Q: A helix tryptophan, with a tyrosine and a second tryptophan on nearby strands, marks this site on a DUF4440 domain-containing protein from Rhodobacterales.

The target sequence is MALSGIEKLNVWQKAFSTGDTSEVANMLDEDYVFESTEGNNETKSEVLGWVAEGGHSIGDFKIYHEDDNVICGRHSYKQEGEPEWQVMFFARFENNKCKFWKVHGGVKN

The starting nanobody is QVQLVESGGGLVQAGGSLRLSCAASGSIRTFGVMGWYRQAPGKQRDFLAVIVVFGFTDYADSVKGRFTISRDNAKNTAYLQMNSLKVEDTAVYYCAAKYASDPSEVYWGQGTQVTVSS

Predicted starting complex, target first:
Amino acid sequence: MALSGIEKLNVWQKAFSTGDTSEVANMLDEDYVFESTEGNNETKSEVLGWVAEGGHSIGDFKIYHEDDNVICGRHSYKQEGEPEWQVMFFARFENNKCKFWKVHGGVKN
Amino acid sequence: QVQLVESGGGLVQAGGSLRLSCAASGSIRTFGVMGWYRQAPGKQRDFLAVIVVFGFTDYADSVKGRFTISRDNAKNTAYLQMNSLKVEDTAVYYCAAKYASDPSEVYWGQGTQVTVSS
């Protein structure tokens, strides 16, 4: 069964908070690319490396669009002792594997 | 031991540019946040910019639009591109970092001097 957009975000939230990357690694294609706000690209192994640290938190999910190939929406991002960010994201999927995830975040006012 | 080492400081004419680097050694863990601060003689240390591992940034109003923070997560390195430098930007510039899983422990570099002459 294909995961919904919210279920996909919950997979990320678990990995970000606990550092357990097993479920998110299964969701990512081997050629996965993450593009940060600054436009830098990171590979699957690079992303999983810093996700494994744990201690990140996302929440307040909203999906603006989803189909078999694309999700886009917003969520919050927090790290203790730091400002809270609002995040817009776009992600592309093929054959139930994530190929690409782009984020753009700004500090909540 | 985790150590942060700043580089790229020096003397520059007003209106000029400098790029600072902050490299971590002694750790293979990726910092959850890295940032830049500065301290002019006789002043308190001031926040300049912060970047989290996702690339989200925030800046002090005094440098917004002139300074750009970036990072390379694989190298555990942060950068500060400083443009349109002014004499009042003269200070010792410090890098700071912390892990998301241990937000109470902040690592500091030794600092690098930036001097802007008119």

How do the two meet?

A: That tryptophan is target W50, numbering each chain sequentially rather than by an antibody scheme. Binder T30 in CDR1, V53 and F54 in CDR2, and framework N73 all rest against it. CDR2 also covers target Y77 and W85, while binder R29 and K98 form salt bridges with target E53 and E82, respectively. All structures and effects here come from computation, not from experiment. Each variant is built on, and compared with, the best design so far, called the baseline.

Q: What happens with F54→D in CDR2 and S101→T in CDR3?

A: The predicted effect is strongly negative, and no reliable pose emerges. In the baseline, binder F54 sits among target F16, W50 and Y77, and binder S101 hydrogen-bonds to target E53. Burying a carboxylate among aromatic rings is probably costly, although the two replacements are not separated.

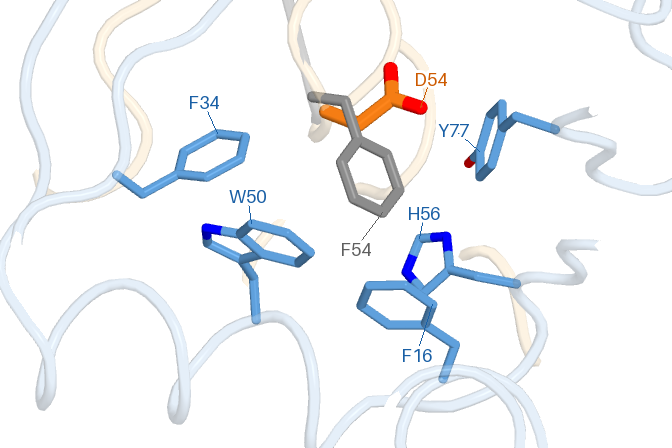
F54→D is overlaid on the baseline pose near target F16, W50 and Y77, with the old side chain gray, the new one orange and target residues blue. In every panel, a dashed line is a polar contact in that particular model; the text goes by what most predictions agree on, which may be fewer bonds.

Q: And F54→P alone?

A: Its effect is also strongly negative, leaving the binder's placement uncertain. Proline likely cannot reach as far into the aromatic pocket as phenylalanine, and it constrains the loop backbone.

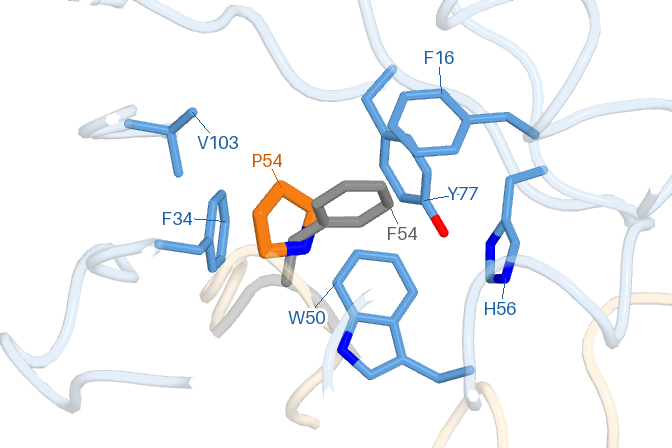
F54→P is overlaid on the baseline pose among target F16, F34, W50 and Y77.

Q: What about the binder's G55→F, next along CDR2?

A: The prediction is sharply negative, with no dependable model of the complex. The glycine only grazes target S36, T37 and E38. A ring may not fit there, or the turn may need glycine's flexibility.

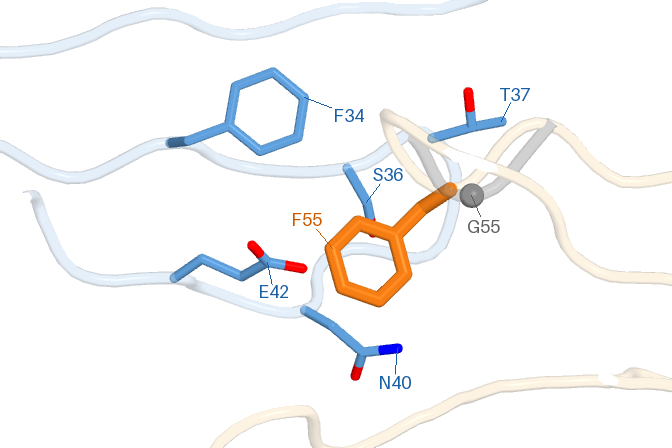
Binder G55→F is shown beside target S36, T37, N40 and E42.

Q: How do T30→I and G32→A in CDR1 fare with Y99→K in CDR3?

A: Together they have a large negative effect. The original residues provide packing from binder T30 to target W50, a backbone hydrogen bond from binder G32 to target Q79, and packing from binder Y99 to target E53. Without a trustworthy new pose, the responsible replacement is unclear.

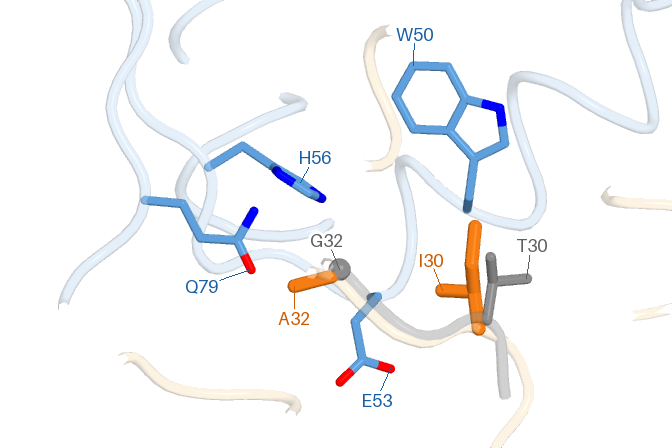
T30→I and G32→A are overlaid on the baseline pose near target W50, E53 and Q79.

Q: What does A100→G do in CDR3?

A: It has a strongly negative predicted effect, and the pose is unresolved. The alanine nestles against target G55 and Q79. Removing its methyl group may both sacrifice that fit and loosen the loop.

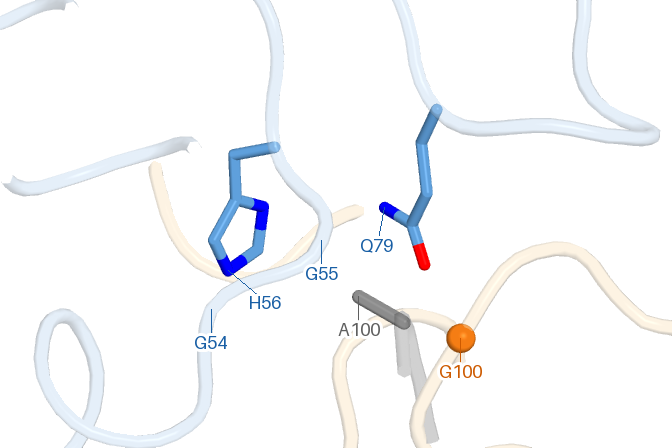
A100→G is overlaid on the baseline pose beside target G55, H56 and Q79.

Q: And its neighbour, with S101→I?

A: Again the effect is strongly negative, with no credible placement. Isoleucine lacks the hydroxyl that serine can offer to target E53, and its branched bulk may be hard to accommodate.

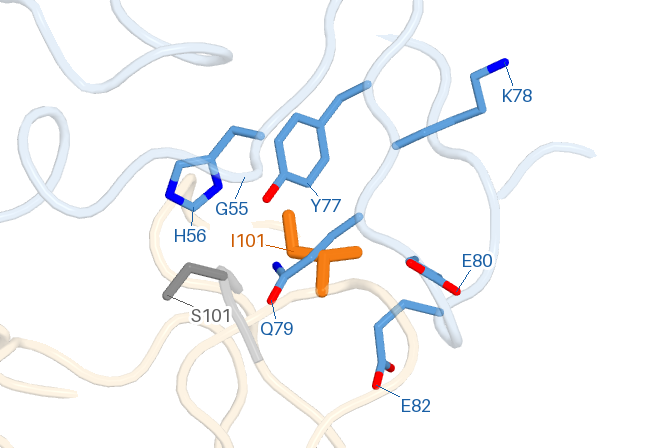
S101→I is overlaid on the baseline pose with target G55, H56, Q79 and E80.

Q: What comes of V52→N in CDR2?

A: The predicted effect is strongly positive, and this variant becomes the baseline. Valine lies against target Y77 and W85, whereas asparagine keeps only Y77. Nearby, binder F54 gains a backbone-to-backbone hydrogen bond with target T37 and contact with target V103. Binder S101 adds packing against target E53, while binder K98 loses its packing against target E82. Since asparagine itself adds no contact, it plausibly helps by letting CDR2 settle differently.

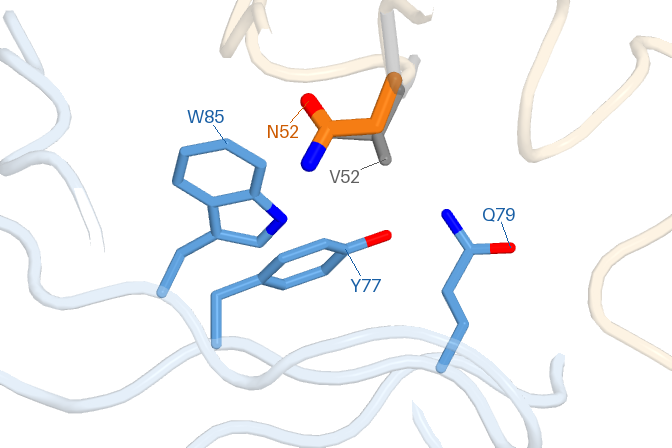
V52→N is shown with target Y77, Q79 and W85.

Q: What about the binder's F54→L and G55→E in CDR2, plus P103→L in CDR3?

A: That combination is strongly negative and yields no reliable complex. It alters the pocket residue, the glycine beside it and a proline resting on target E80. A glutamate could crowd the turn or be repelled by target E38, but this variant cannot establish either.

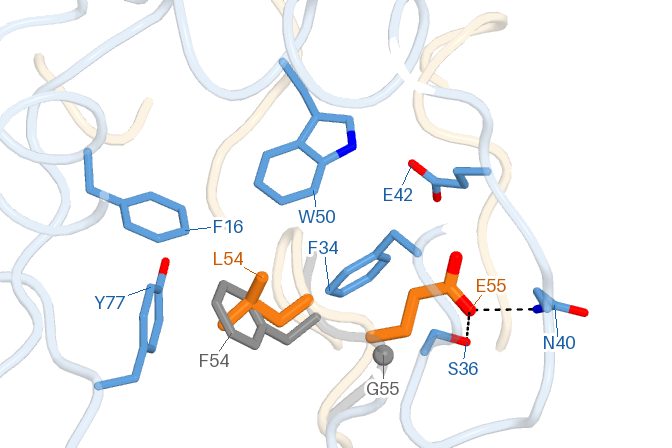
Binder F54→L and G55→E are shown with target F34, S36, E42 and W50.

Q: How does CDR1 respond to R29→K with V33→N?

A: The effect is negative by a wide margin. Lysine still touches target E53 but loses arginine's salt bridge, while asparagine adds a hydrogen bond to target E82. Binder G32 and A100 lose their contacts with target Q79, and binder F56 leaves target Y77. Keeping a charge does not guarantee keeping a salt bridge, perhaps because lysine has a different reach and geometry.

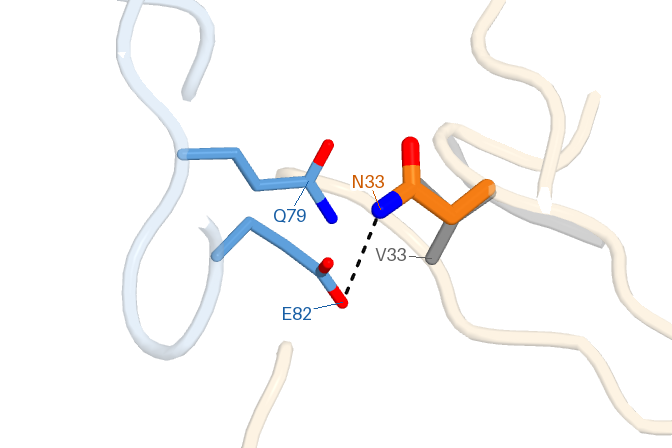
V33→N is shown beside target Q79 and E82.

Q: And T57→I in CDR2?

A: The predicted effect is negative. Both side chains merely brush target E38 and W85, so the local contacts do not explain it. The backbone hydrogen bond from binder G32 to target Q79 disappears, which may reflect an indirect shift.

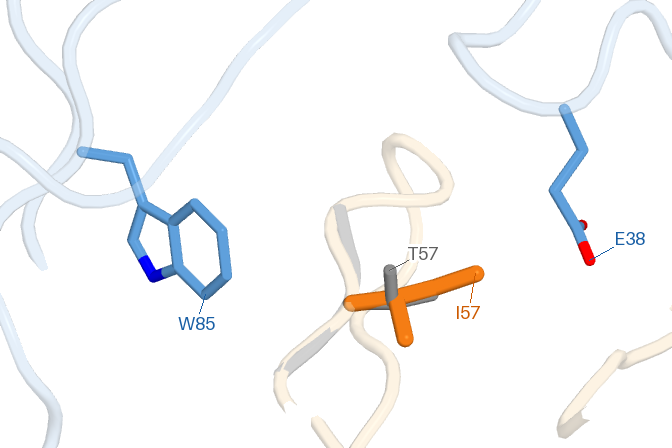
T57→I is shown with target E38 and W85.

Q: What follows from V53→W and F56→W in CDR2 with A100→H in CDR3?

A: A large negative effect follows, with no convincing pose. In the baseline, binder V53 fits against target W50 and H56, binder F56 against a surface including target Y77, W85 and V87, and binder A100 against target G55, H56 and Q79. All three grow, so crowding is a reasonable guess, though its location is unknown.

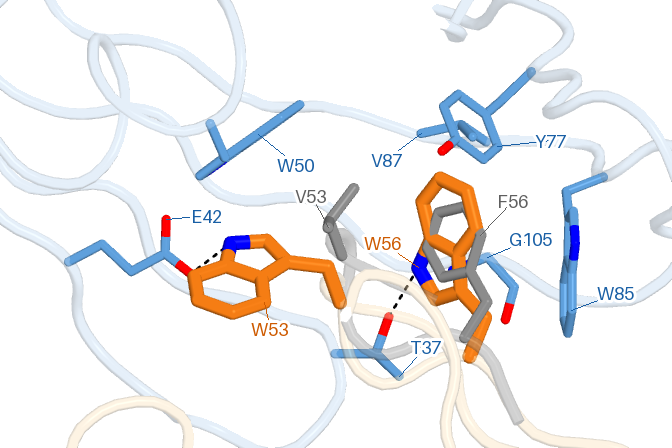
F56→W and V53→W are shown with target W50, Y77, W85 and V87.

Q: What if R29→K is paired with F54→W?

A: The pair is strongly negative, and the binder cannot be placed with confidence. Tryptophan may be too large for the pocket that phenylalanine occupies, and lysine may again give up the salt bridge to target E53. Either could contribute.

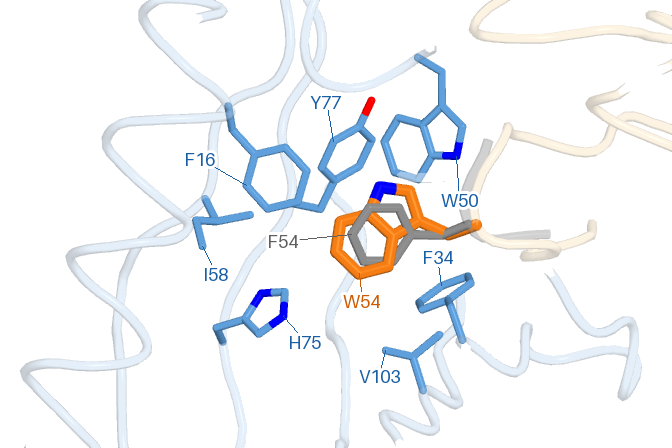
F54→W is shown among target F16, F34, W50 and Y77.

Q: How about V33→N, D58→E and P103→L, one in each CDR?

A: Their combined effect is negative. Binder N33 trades packing for a hydrogen bond with target E82. Binder E58 touches target V107 in place of aspartate's salt bridge to target K108, and binder L103 reaches target Q79 as well as E80. Although binder F54 gains target V87, the contacts of binder G32 and A100 with target Q79, and of binder F56 with target Y77, vanish. Both variants containing V33→N share those losses, which implicates it without isolating it.

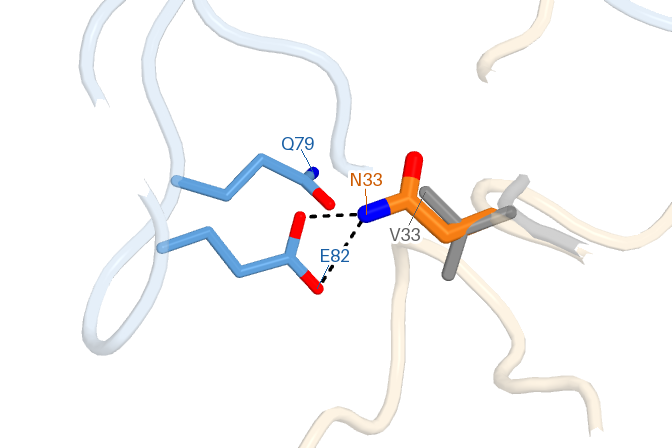
V33→N is shown next to target Q79 and E82.

Q: What does F54→L do by itself?

A: The predicted effect is about neutral, so the baseline keeps phenylalanine. Leucine retains target W50 and Y77, exchanges target F16 and V103 for F34, and keeps the backbone pairing with target T37 while adding another hydrogen bond to it. Binder F56 loses target Y77. The pocket seems to need a hydrophobic group of suitable size, not necessarily a ring. This also points toward G55→E or P103→L in the earlier variant combining them with this leucine.

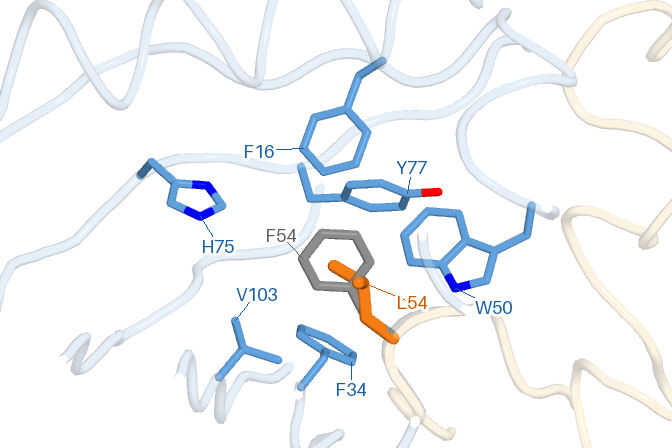
F54→L is shown among target F16, F34, W50, Y77 and V103.

Q: And R29→V, V53→L and S101→R, across the three loops?

A: These come out strongly negative, without a dependable pose. Binder R29 and S101 both make polar contacts with target E53, and both are replaced, while leucine adds bulk against target W50 and H56. An arginine at binder position 101 apparently does not compensate.

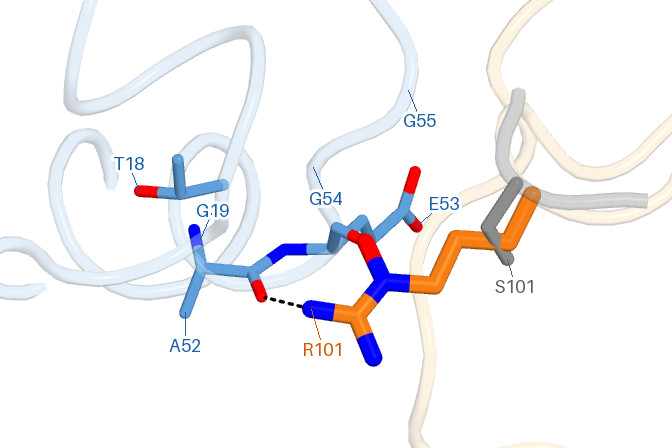
S101→R is shown near target A52, E53, G54 and G55.

Q: What about T30→I in CDR1 with F54→L and D58→R in CDR2?

A: The predicted effect is positive, and all three enter the baseline. Binder R58 swaps aspartate's salt bridge to target K108 for one to target E82, and lies along target P83 and V107. Binder L54 repeats its pocket contacts and hydrogen bonds. Binder I30 only skims target G49, W50 and E53, where threonine rests on W50. Because F54→L alone is neutral, the gain probably involves one or both of its partners.

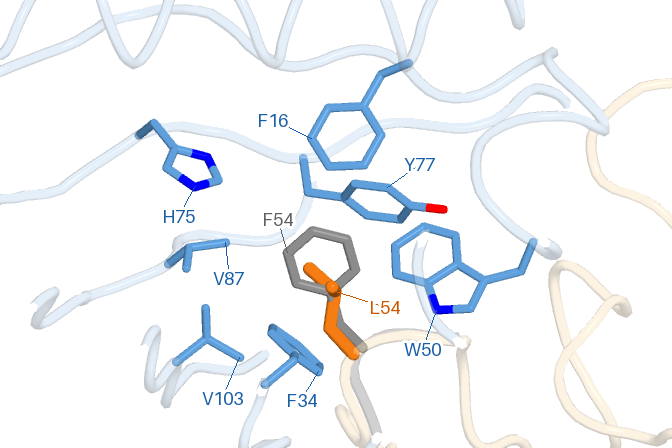
F54→L is shown with target F34, W50, Y77 and V87.

Q: How do S101→Q and P103→A fare in CDR3?

A: The effect is essentially neutral, and neither is carried forward. Glutamine hydrogen-bonds to the backbone of target E53 as serine does in this baseline, and alanine touches target E80 as proline does. Binder R29 and I30 gain contacts with target E53, while binder Y99 loses its own and binder R58 loses its salt bridge. These shifts may roughly cancel.

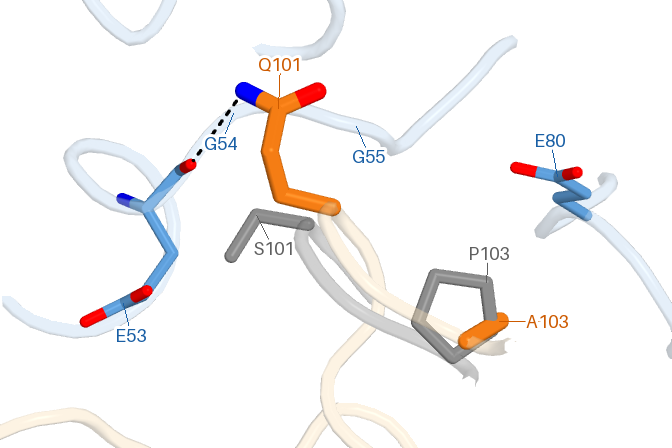
S101→Q and P103→A are shown with target E53, G54, G55 and E80.

Q: And P103→A together with F56→M in CDR2?

A: This pair has a positive predicted effect and becomes the baseline. Methionine keeps the ring's contacts with target T37, W85, V87, G105 and G106, giving up H104 and reaching Y77. Alanine still meets target E80. Binder N52 regains target Y77 and framework R71 gains a backbone hydrogen bond to target E38, while binder R58 lets go of target E82 and P83. A flexible side chain may follow this surface better than a rigid ring, though F56→M is not tested alone.

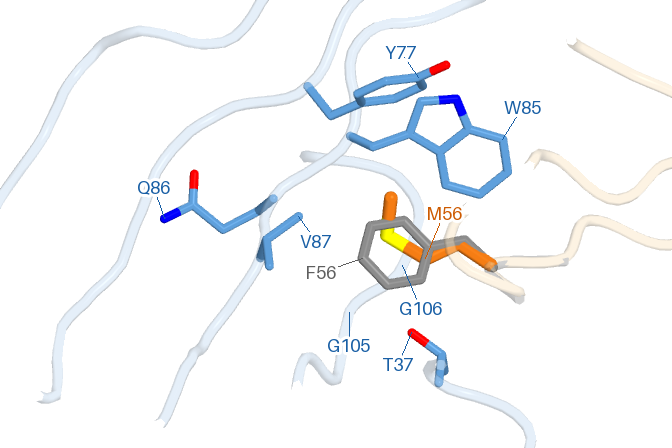
F56→M is shown against target T37, Y77, W85, V87 and G105.

Q: What happens with L54→N in CDR2 and S101→V in CDR3?

A: The effect is strongly negative, and no reliable pose remains. Asparagine puts a polar amide where leucine meets target F34, W50 and Y77, and valine removes the hydroxyl next to target E53. Both mismatches are plausible causes.

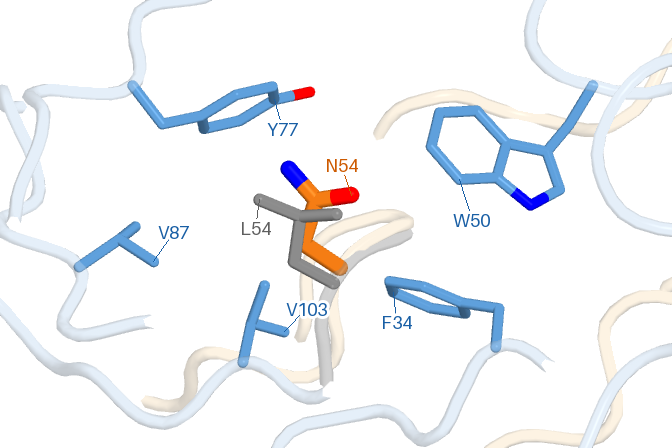
L54→N is overlaid on the baseline pose among target F34, W50 and Y77.

Q: Which design is best overall?

A: It is the one carrying T30→I, V52→N, F54→L, F56→M, D58→R and P103→A. Relative to the start, the predicted effect is strongly positive, and the interface is modelled with confidence.

Its sequence is QVQLVESGGGLVQAGGSLRLSCAASGSIRIFGVMGWYRQAPGKQRDFLAVINVLGMTRYADSVKGRFTISRDNAKNTAYLQMNSLKVEDTAVYYCAAKYASDASEVYWGQGTQVTVSS

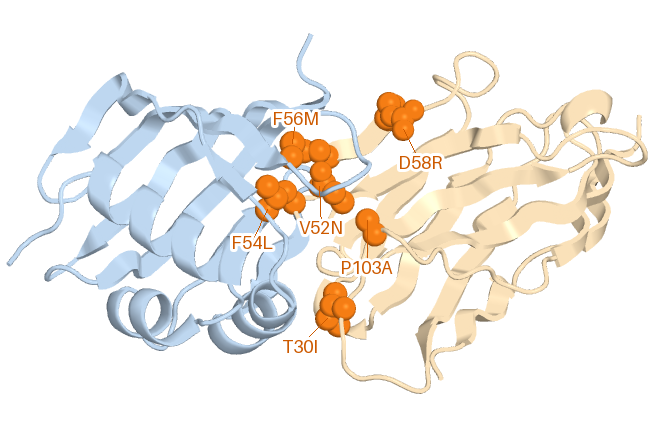
The whole final complex is shown with the target pale blue, the binder pale orange and the side chains that differ from the start as orange spheres.

Q: What does this target want from a binder?

A: The predictions favor a CDR2 that lays moderately sized hydrophobic side chains on the target's aromatic surface. That means valine at binder position 53 against target W50, leucine or phenylalanine at 54 against target W50 and Y77, and methionine at 56 across target W85 and V87. Asparagine at binder position 52 is the one gain traced to a single replacement, and it comes with backbone pairing to target T37.

Around that core, they favor binder R29 and a hydrogen-bonding serine or glutamine at 101 facing target E53, binder K98 paired with target E82, and binder A100 against target Q79. Binder position 103 accepts proline or alanine. Arginine at 58 is retained, but its salt bridge appears dispensable.

On the binder, the predictions disfavor proline at 54, phenylalanine in place of glycine at 55, isoleucine at 57 or 101, and glycine at 100. Polar or oversized residues at 54, extra bulk at 53 and 56, asparagine at 33 and replacement of R29 also look risky, although that evidence comes only from combined replacements.